A phenylalanine, set in a strand between an aspartate and an isoleucine, is the only aromatic residue at this site on the NIF system FeS cluster assembly NifU C-terminal domain-containing protein from Campylobacterales. Beside its strand runs a helix that starts out hydrophobic and turns polar and charged. The binder is a nanobody. Every structure and binding outcome here comes from evaluating computer models, with nothing measured.

Target sequence: MSETTTEKVDFDNMSVIQKINAVDKIIDEKIREFLHADGGDLDFIDLKETNGLTDIYISYVGACGSCASSGGTLTSIQRILNGQLETDNIRVYAV

Starting nanobody: QVQLVESGGGLVQPGRSLRLSCAASGYISSMSVMAWYRQAPGKQRELVASISYRGETEYADSVKGRFTISRDNGKNTVYLQMNSLKPEDTAVYYCNVYGRDYWGQGTQVTVSS

Co-folded model of the target and the binder:
Amino acid sequence: MSETTTEKVDFDNMSVIQKINAVDKIIDEKIREFLHADGGDLDFIDLKETNGLTDIYISYVGACGSCASSGGTLTSIQRILNGQLETDNIRVYAV
Amino acid sequence: QVQLVESGGGLVQPGRSLRLSCAASGYISSMSVMAWYRQAPGKQRELVASISYRGETEYADSVKGRFTISRDNGKNTVYLQMNSLKPEDTAVYYCNVYGRDYWGQGTQVTVSS
Repeated sequence: MSETTTEKVDFDNMSVIQKINAVDKIIDEKIREFLHADGGDLDFIDLKETNGLTDIYISYVGACGSCASSGGTLTSIQRILNGQLETDNIRVYAV
Repeated sequence: QVQLVESGGGLVQPGRSLRLSCAASGYISSMSVMAWYRQAPGKQRELVASISYRGETEYADSVKGRFTISRDNGKNTVYLQMNSLKPEDTAVYYCNVYGRDYWGQGTQVTVSS
């Protein structure tokens, strides 16, 4: 609990509106480029909060692998979001 | 690119109501948070209300209980119902996508006896 001077990153205490904007921004700035390099893209579909967790729902566009094979990419997206937002509480699901 | 057109402002007496509309054109993400802001003379623009794609809302303390933001997802349109208007609500009102710089001309609301 050392955040005192600026709102650097306190995702877990953001309002749902702020969480939606923060996730959308990272998707646009960090994640789409990663997917574009592999010939794909994604749509951000929904954000739900459950028991202190933030569940992010996406849909793959373009070169999306089969549903069975998309787990590696999903894990990477989840790690990027948790890392950039300095939290362990984001889970990512493909729909 | 994205254009926002505000309307519905006017001159009203204290205690009256107005409904503002915002029509958006161009590409806006389906997950976008839409917001109303206002700027009184000599002051910085301030957030008044915001609404998520599925209807979650947040309001500035100064307008809670008096203003209601709503959106029509099929028309890319956002509304601000302003009830129990006070002279301190006098400002130019703007809509925007939360956190973006697509500012239109705004619509003037003047509350004066």

Numbering runs sequentially along each chain, without any antibody scheme. At the outset, the binder's CDR1 lays Met31 against target Phe44, Ile45 and Asp46, and Val33 against Ile17 and Ile20. CDR2 reaches from target Ser15 across to Asp46 and Leu47, while CDR3 meets the helix at Asn21 and Asp28. Each round alters the baseline, the best nanobody so far.

The first round is p.Gly99Asp in CDR3, where the glycine has no lasting contact with the target. My read is a probable gain in predicted affinity, so it enters the baseline. The aspartate only grazes target Asn21 and Lys25, but a negative charge near that lysine plausibly helps.

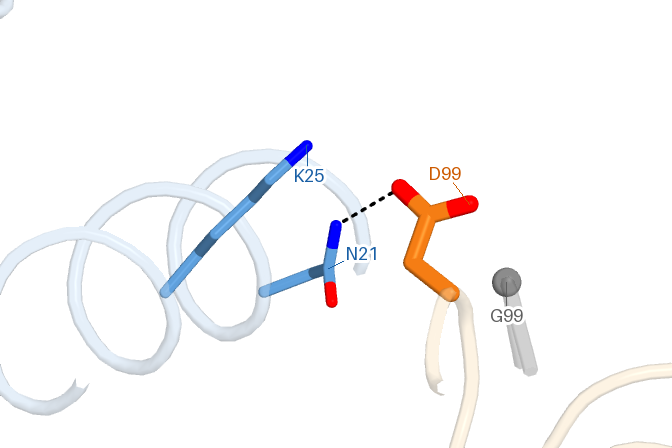
The p.Gly99Asp replacement near Asn21 and Lys25, with the old side chain gray, the new one orange and target residues blue. Throughout, dashed lines are the polar contacts of just the one model drawn; a bond that most other predictions lack is treated as absent in the text.

Next, p.Asp99Leu replaces that aspartate and its light contact with target Asn21 and Lys25. Versus the baseline, this variant is predicted to be the weaker binder, and Asp99 stays. The model cannot place it reliably; presumably a greasy side chain is a poor partner for this polar stretch of helix.

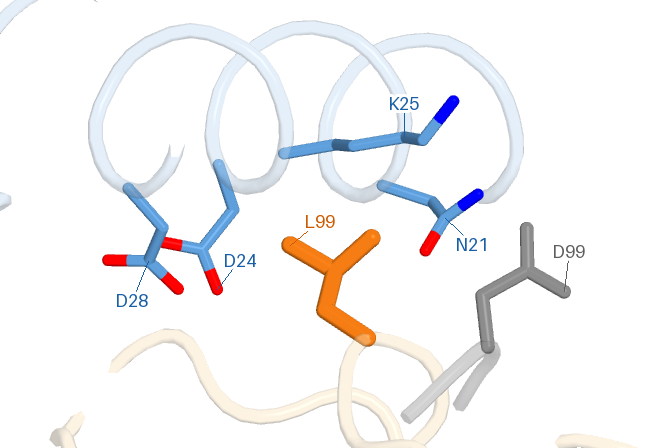
The p.Asp99Leu replacement with target Asn21, Asp24, Lys25 and Asp28.

In CDR2, p.Tyr53Leu removes a tyrosine that rests on target Ile20 and hydrogen-bonds to Asp46. The computed affinity trails the baseline's by a wide margin, and the replacement is dropped. No dependable pose emerges. Leucine may sit badly because it brings branched, nonpolar bulk close to a carboxylate.

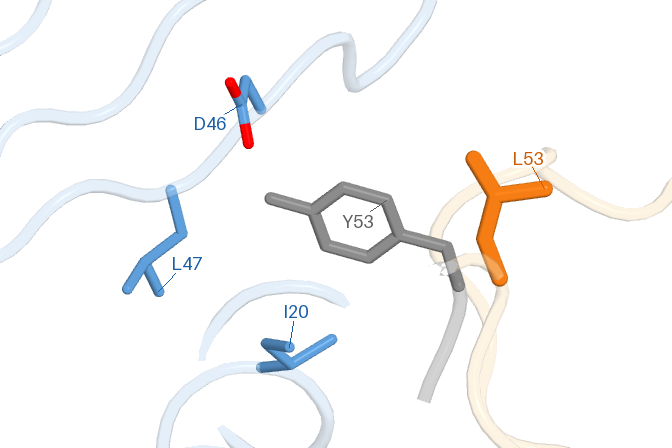
The p.Tyr53Leu replacement with target Ile20, Asp46 and Leu47.

Back in CDR3, p.Tyr98Ala trims a ring that lies against target Asn21. I read this as a gain in predicted affinity, and it is kept. The alanine just brushes Asn21 and Asp24, while binder Met31 now also reaches target Ile20. Removing the ring may let the nanobody settle more snugly.

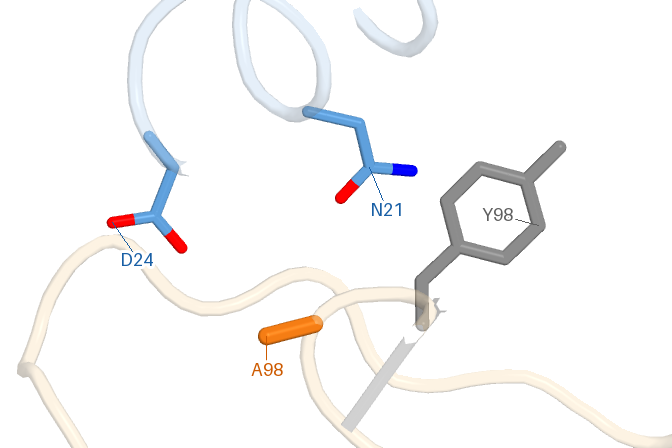
The p.Tyr98Ala replacement with target Asn21 and Asp24.

With p.Val33Ile, CDR1 adds a carbon to a valine nestled against target Ile17, Ile20 and Asn21. Against the baseline, the variant is expected to bind far more weakly, so valine remains. Its binding mode is uncertain, and I suspect the valine already fills the available space.

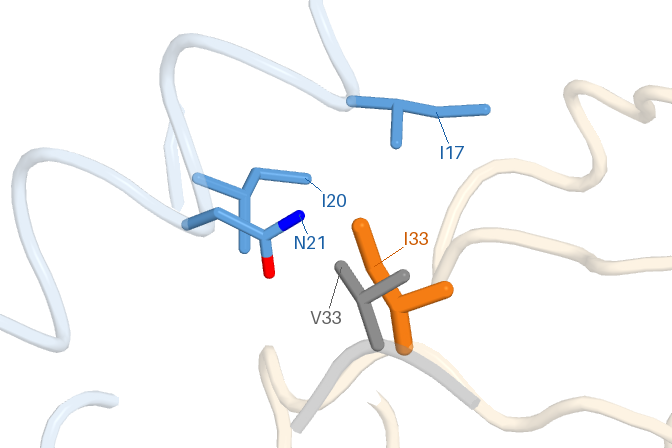
The p.Val33Ile replacement with target Ile17, Ile20 and Asn21.

The round with p.Tyr53Ser returns to the CDR2 tyrosine, which lies against target Ile20 and Asp46 and hydrogen-bonds to the latter. The modelled affinity exceeds the baseline's, and serine is carried forward. It makes no persistent target contact, but binder Ser30 gains a hydrogen bond to the backbone of target Phe44. So the tyrosine's contacts are dispensable. A small polar residue perhaps lets the loops seat well, where leucine keeps bulk without any polar group.

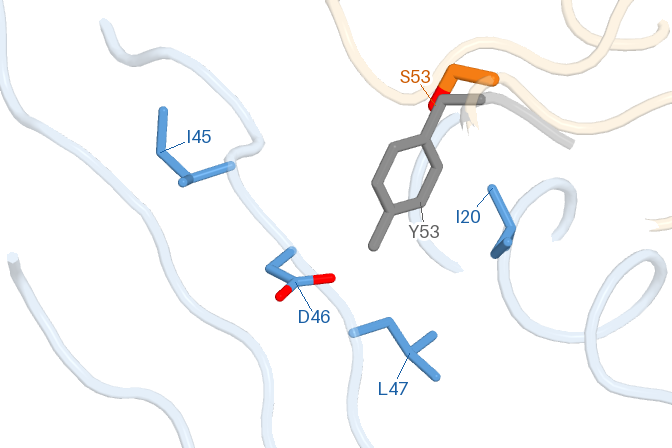
The p.Tyr53Ser replacement with target Ile20, Ile45, Asp46 and Leu47.

Also in CDR2, p.Ser50Leu enlarges a serine that touches target Ile17. My reading is that predicted affinity rises, and leucine joins the baseline. It only skims Ile17, yet binder Ser52 now meets that isoleucine, binder Asp99 hydrogen-bonds to target Asn21, and binder Arg100 forms a salt bridge with target Asp24. The benefit looks indirect, perhaps through how the loops are supported.

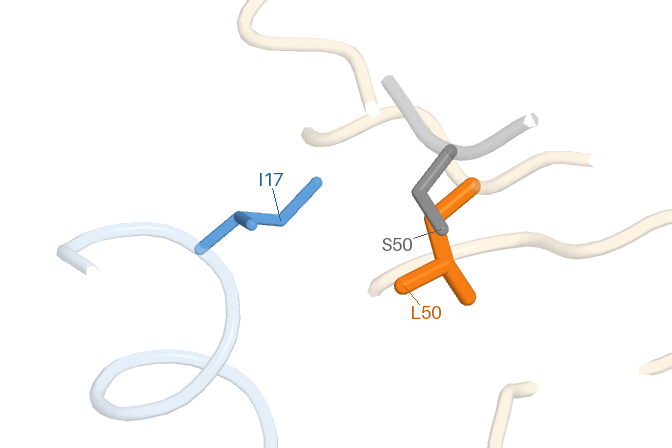
The p.Ser50Leu replacement with target Ile17.

The next round pairs p.Arg54Tyr with p.Ala98Tyr. In CDR2, the arginine makes a salt bridge with target Asp46 and a hydrogen bond to the Leu47 backbone; in CDR3, the alanine grazes Asn21. Relative to the baseline, this is predicted to be a much weaker binder, and neither is kept. Tyr54 lies on target Ile20 and hydrogen-bonds to Asp46 and the Leu47 backbone, but cannot make the salt bridge, while Tyr98 leans on Asn21 again. Other contacts appear, but binder Glu56 and Glu58 let go of target Val16 and Ser15, respectively. Either the lost charge or the restored bulk could be responsible.

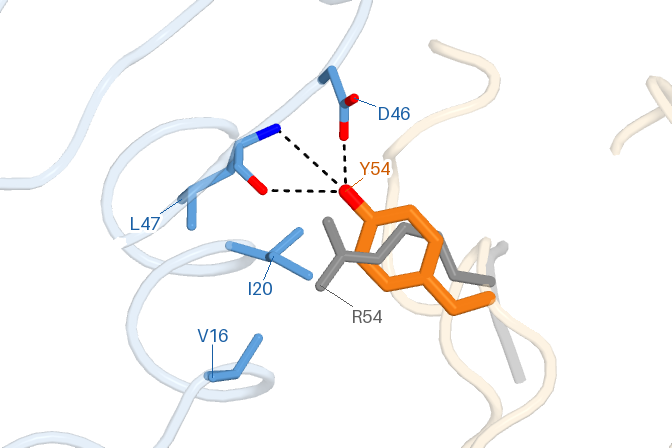
The p.Arg54Tyr replacement with target Val16, Ile20, Asp46 and Leu47.

Then p.Ser30Ile and p.Asp99Met come together. The CDR1 serine hydrogen-bonds to the target Phe44 backbone, and the CDR3 aspartate hydrogen-bonds to Asn21 and sits against Lys25. The computed affinity falls far short of the baseline's, so both are discarded. Ile30 brushes target Phe44 and Ile45, and Met99 rests against Asn21 and Lys25. Trading hydrogen bonds for nonpolar contact is the likely cost, though I cannot divide it between them.

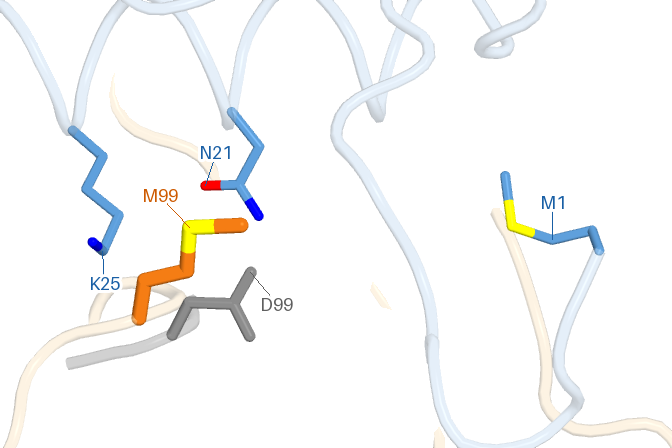
The p.Asp99Met replacement with target Met1, Asn21 and Lys25.

In CDR1, p.Ser29Thr adds a methyl to a serine that hydrogen-bonds to target Asp24. I read a loss in predicted affinity, and serine stays. Threonine keeps the bond and touches target Phe44, while binder Ser30 switches its hydrogen bonding from Phe44 to Asp43, and binder Glu56 loses target Ile17. The methyl may nudge the loop, but these contacts do not clearly explain the loss.

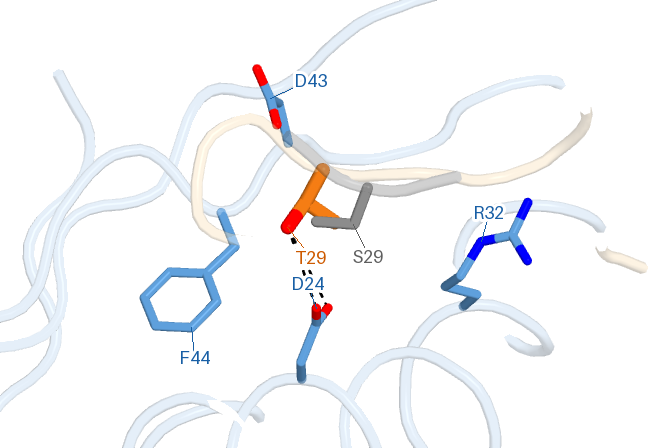
The p.Ser29Thr replacement with target Asp24, Arg32, Asp43 and Phe44.

Still in CDR1, p.Tyr27His accompanies p.Ser29Asp. The tyrosine lies against target Arg32 and hydrogen-bonds to it, while the serine bonds to Asp24. Compared with the baseline, the variant is expected to bind much more weakly and is set aside. The nanobody shifts, neither new residue holds a stable contact, and hydrogen bonds to target Asn21, Asp24 and Phe44 disappear. Repulsion between binder Asp29 and target Asp24 is plausible, although the histidine may contribute.

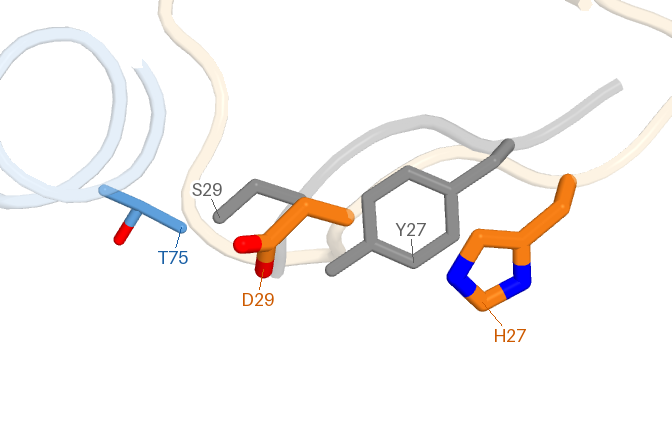
The p.Ser29Asp and p.Tyr27His replacements with target Thr75, the old binder laid onto the new pose.

On its own, p.Ser29Glu replaces the same hydrogen-bonding partner of target Asp24. The predicted affinity lies far below the baseline's, so Ser29 remains. No trustworthy pose results. Taken with threonine and aspartate, this suggests that the position wants a small hydroxyl-bearing side chain and no negative charge.

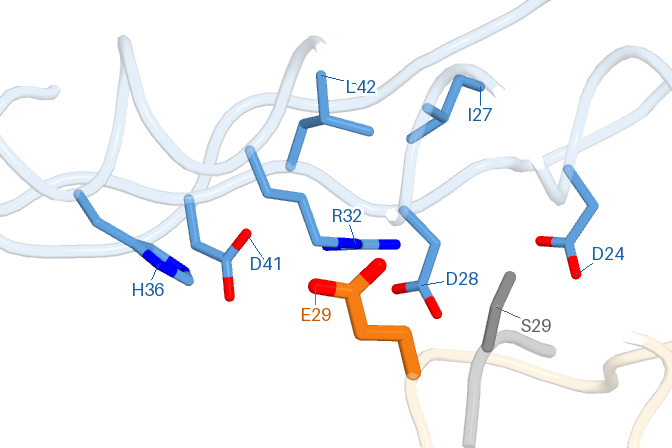
The p.Ser29Glu variant laid onto the earlier pose, with target residues including Asp24, Asp28 and Arg32.

In CDR2, p.Glu56Tyr swaps out a glutamate lying along target Val16 and Ile17. Here my read is a large loss in predicted affinity, and glutamate stays. The model finds no convincing placement. A ring might seem suited to those hydrophobic neighbors, but perhaps only a slim, flexible chain fits beside them.

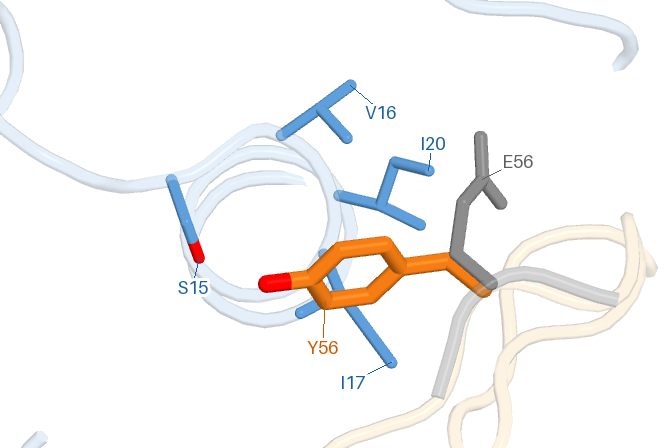
The p.Glu56Tyr variant laid onto the earlier pose, with target Ser15, Val16, Ile17 and Ile20.

With p.Met31Phe, the change falls on the CDR1 methionine that spans target Ile20, Phe44, Ile45 and Asp46. Versus the baseline, this is modelled as a far weaker binder and is not retained. The ring keeps those neighbors and reaches Leu47, and its backbone hydrogen-bonds with that of Phe44. However, binder Ser30 loses its bond to target Phe44, and binder Glu56 loses target Ile17. A rigid ring probably disturbs a fit to which methionine can mold itself.

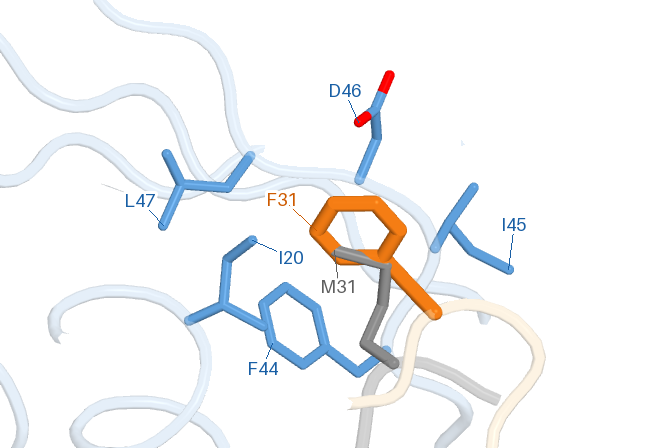
The p.Met31Phe replacement with target Ile20, Phe44, Ile45, Asp46 and Leu47.

In CDR3, p.Asp99Lys reverses the charge of the residue that hydrogen-bonds to target Asn21 and contacts Lys25. Its expected affinity trails the baseline's badly, and aspartate stays. The pose is unresolved, but a positive charge facing the target's lysine is a likely cause.

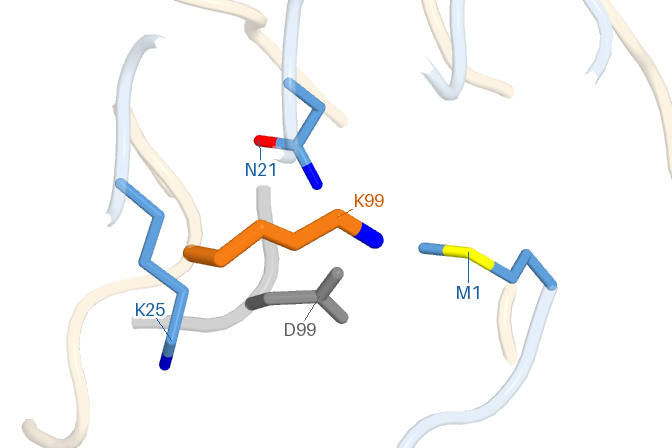
The p.Asp99Lys variant laid onto the earlier pose, with target Met1, Asn21 and Lys25.

Another CDR1 round combines p.Tyr27Phe and p.Ser30Asn. The tyrosine rests against target Arg32 and hydrogen-bonds to it, and the serine bonds to the Phe44 backbone. I read the pair as a gain in predicted affinity, and both are adopted. Phe27 still lies against Arg32, while Asn30 lightly touches target Asp43, Phe44 and Ile45. Both old hydrogen bonds go, as does one from binder Ser32 to target Asp24. The contacts do not explain the gain, and neither replacement can be credited alone.

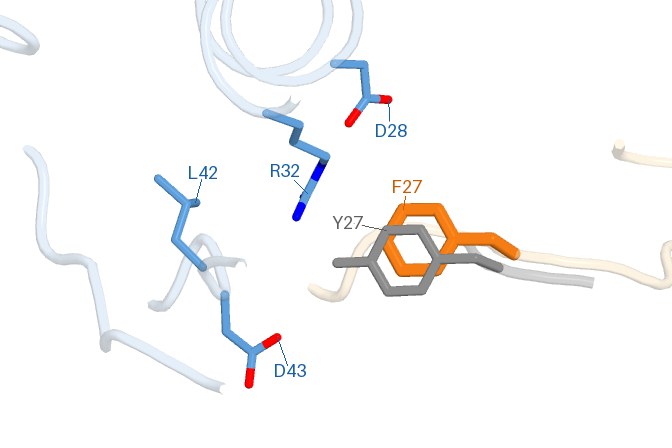
The p.Tyr27Phe replacement with target Asp28, Arg32, Leu42 and Asp43.

In CDR2, p.Ile51Glu replaces an isoleucine with only glancing contact to target Ile17. Against the baseline, the variant is predicted to be much weaker, so isoleucine is kept. No reliable pose appears. This residue usually points into a nanobody's core, where a charge could unsettle the loop.

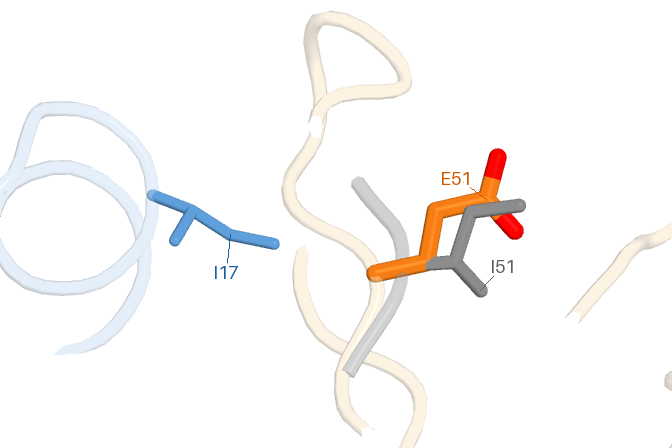
The p.Ile51Glu variant laid onto the earlier pose, with target Ile17.

With p.Asp99Tyr, a ring replaces the CDR3 aspartate that hydrogen-bonds to target Asn21 and lies against Lys25. The computed affinity falls well below the baseline's, a large drop, and aspartate is retained. The tyrosine spreads over Asn21, Asp24, Lys25 and Asp28, hydrogen-bonding to the last, but binder Arg100 loses its salt bridge with target Asp24 and its contact with Lys25. The ring seems to crowd out its neighbor while giving up a useful charge.

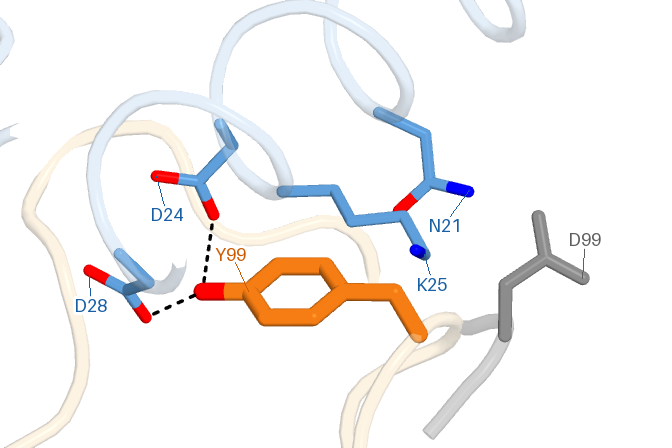
The p.Asp99Tyr replacement with target Asn21, Asp24, Lys25 and Asp28.

The best design overall carries p.Tyr27Phe, p.Ser30Asn, p.Ser50Leu, p.Tyr53Ser, p.Tyr98Ala and p.Gly99Asp. It is predicted to bind far better than the starting nanobody, and its interface is modelled with confidence.

Final nanobody: QVQLVESGGGLVQPGRSLRLSCAASGFISNMSVMAWYRQAPGKQRELVALISSRGETEYADSVKGRFTISRDNGKNTVYLQMNSLKPEDTAVYYCNVADRDYWGQGTQVTVSS

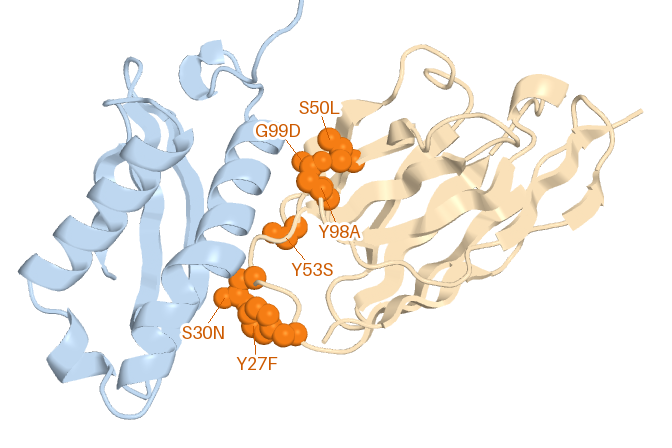
The whole final complex, with the target pale blue, the binder pale orange and side chains that differ from the start as orange spheres.

For this target, the predictions favor compact or flexible side chains over the hydrophobic patch. Binder Met31 covers target Ile20 and the strand from Phe44 to Asp46, and binder Val33 fits against Ile17, Ile20 and Asn21. Binder Ser52, Glu56 and Glu58 gather around target Ile17, with Glu56 also touching Val16 and Glu58 bonding to Ser15. Small residues do well at binder positions 53 and 98, and hydrophobic ones at 50 and 51, though all four have little direct contact.

Around that patch, the predictions favor matched polar partners. Binder Asp99 faces target Asn21 and Lys25, Arg100 pairs with target Asp24 and Asp28, and Ser29 offers a hydroxyl to Asp24. Binder Arg54 holds target Asp46 and the Leu47 backbone, and Phe27 sets a ring against target Arg32, though neither position is tested alone. The predictions argue against extra bulk at binder positions 31, 33 and 56, leucine at 53, an acid at 29 or 51, and hydrophobic, aromatic or positive side chains at 99. A side chain that touches more of this target is not necessarily predicted to bind it better.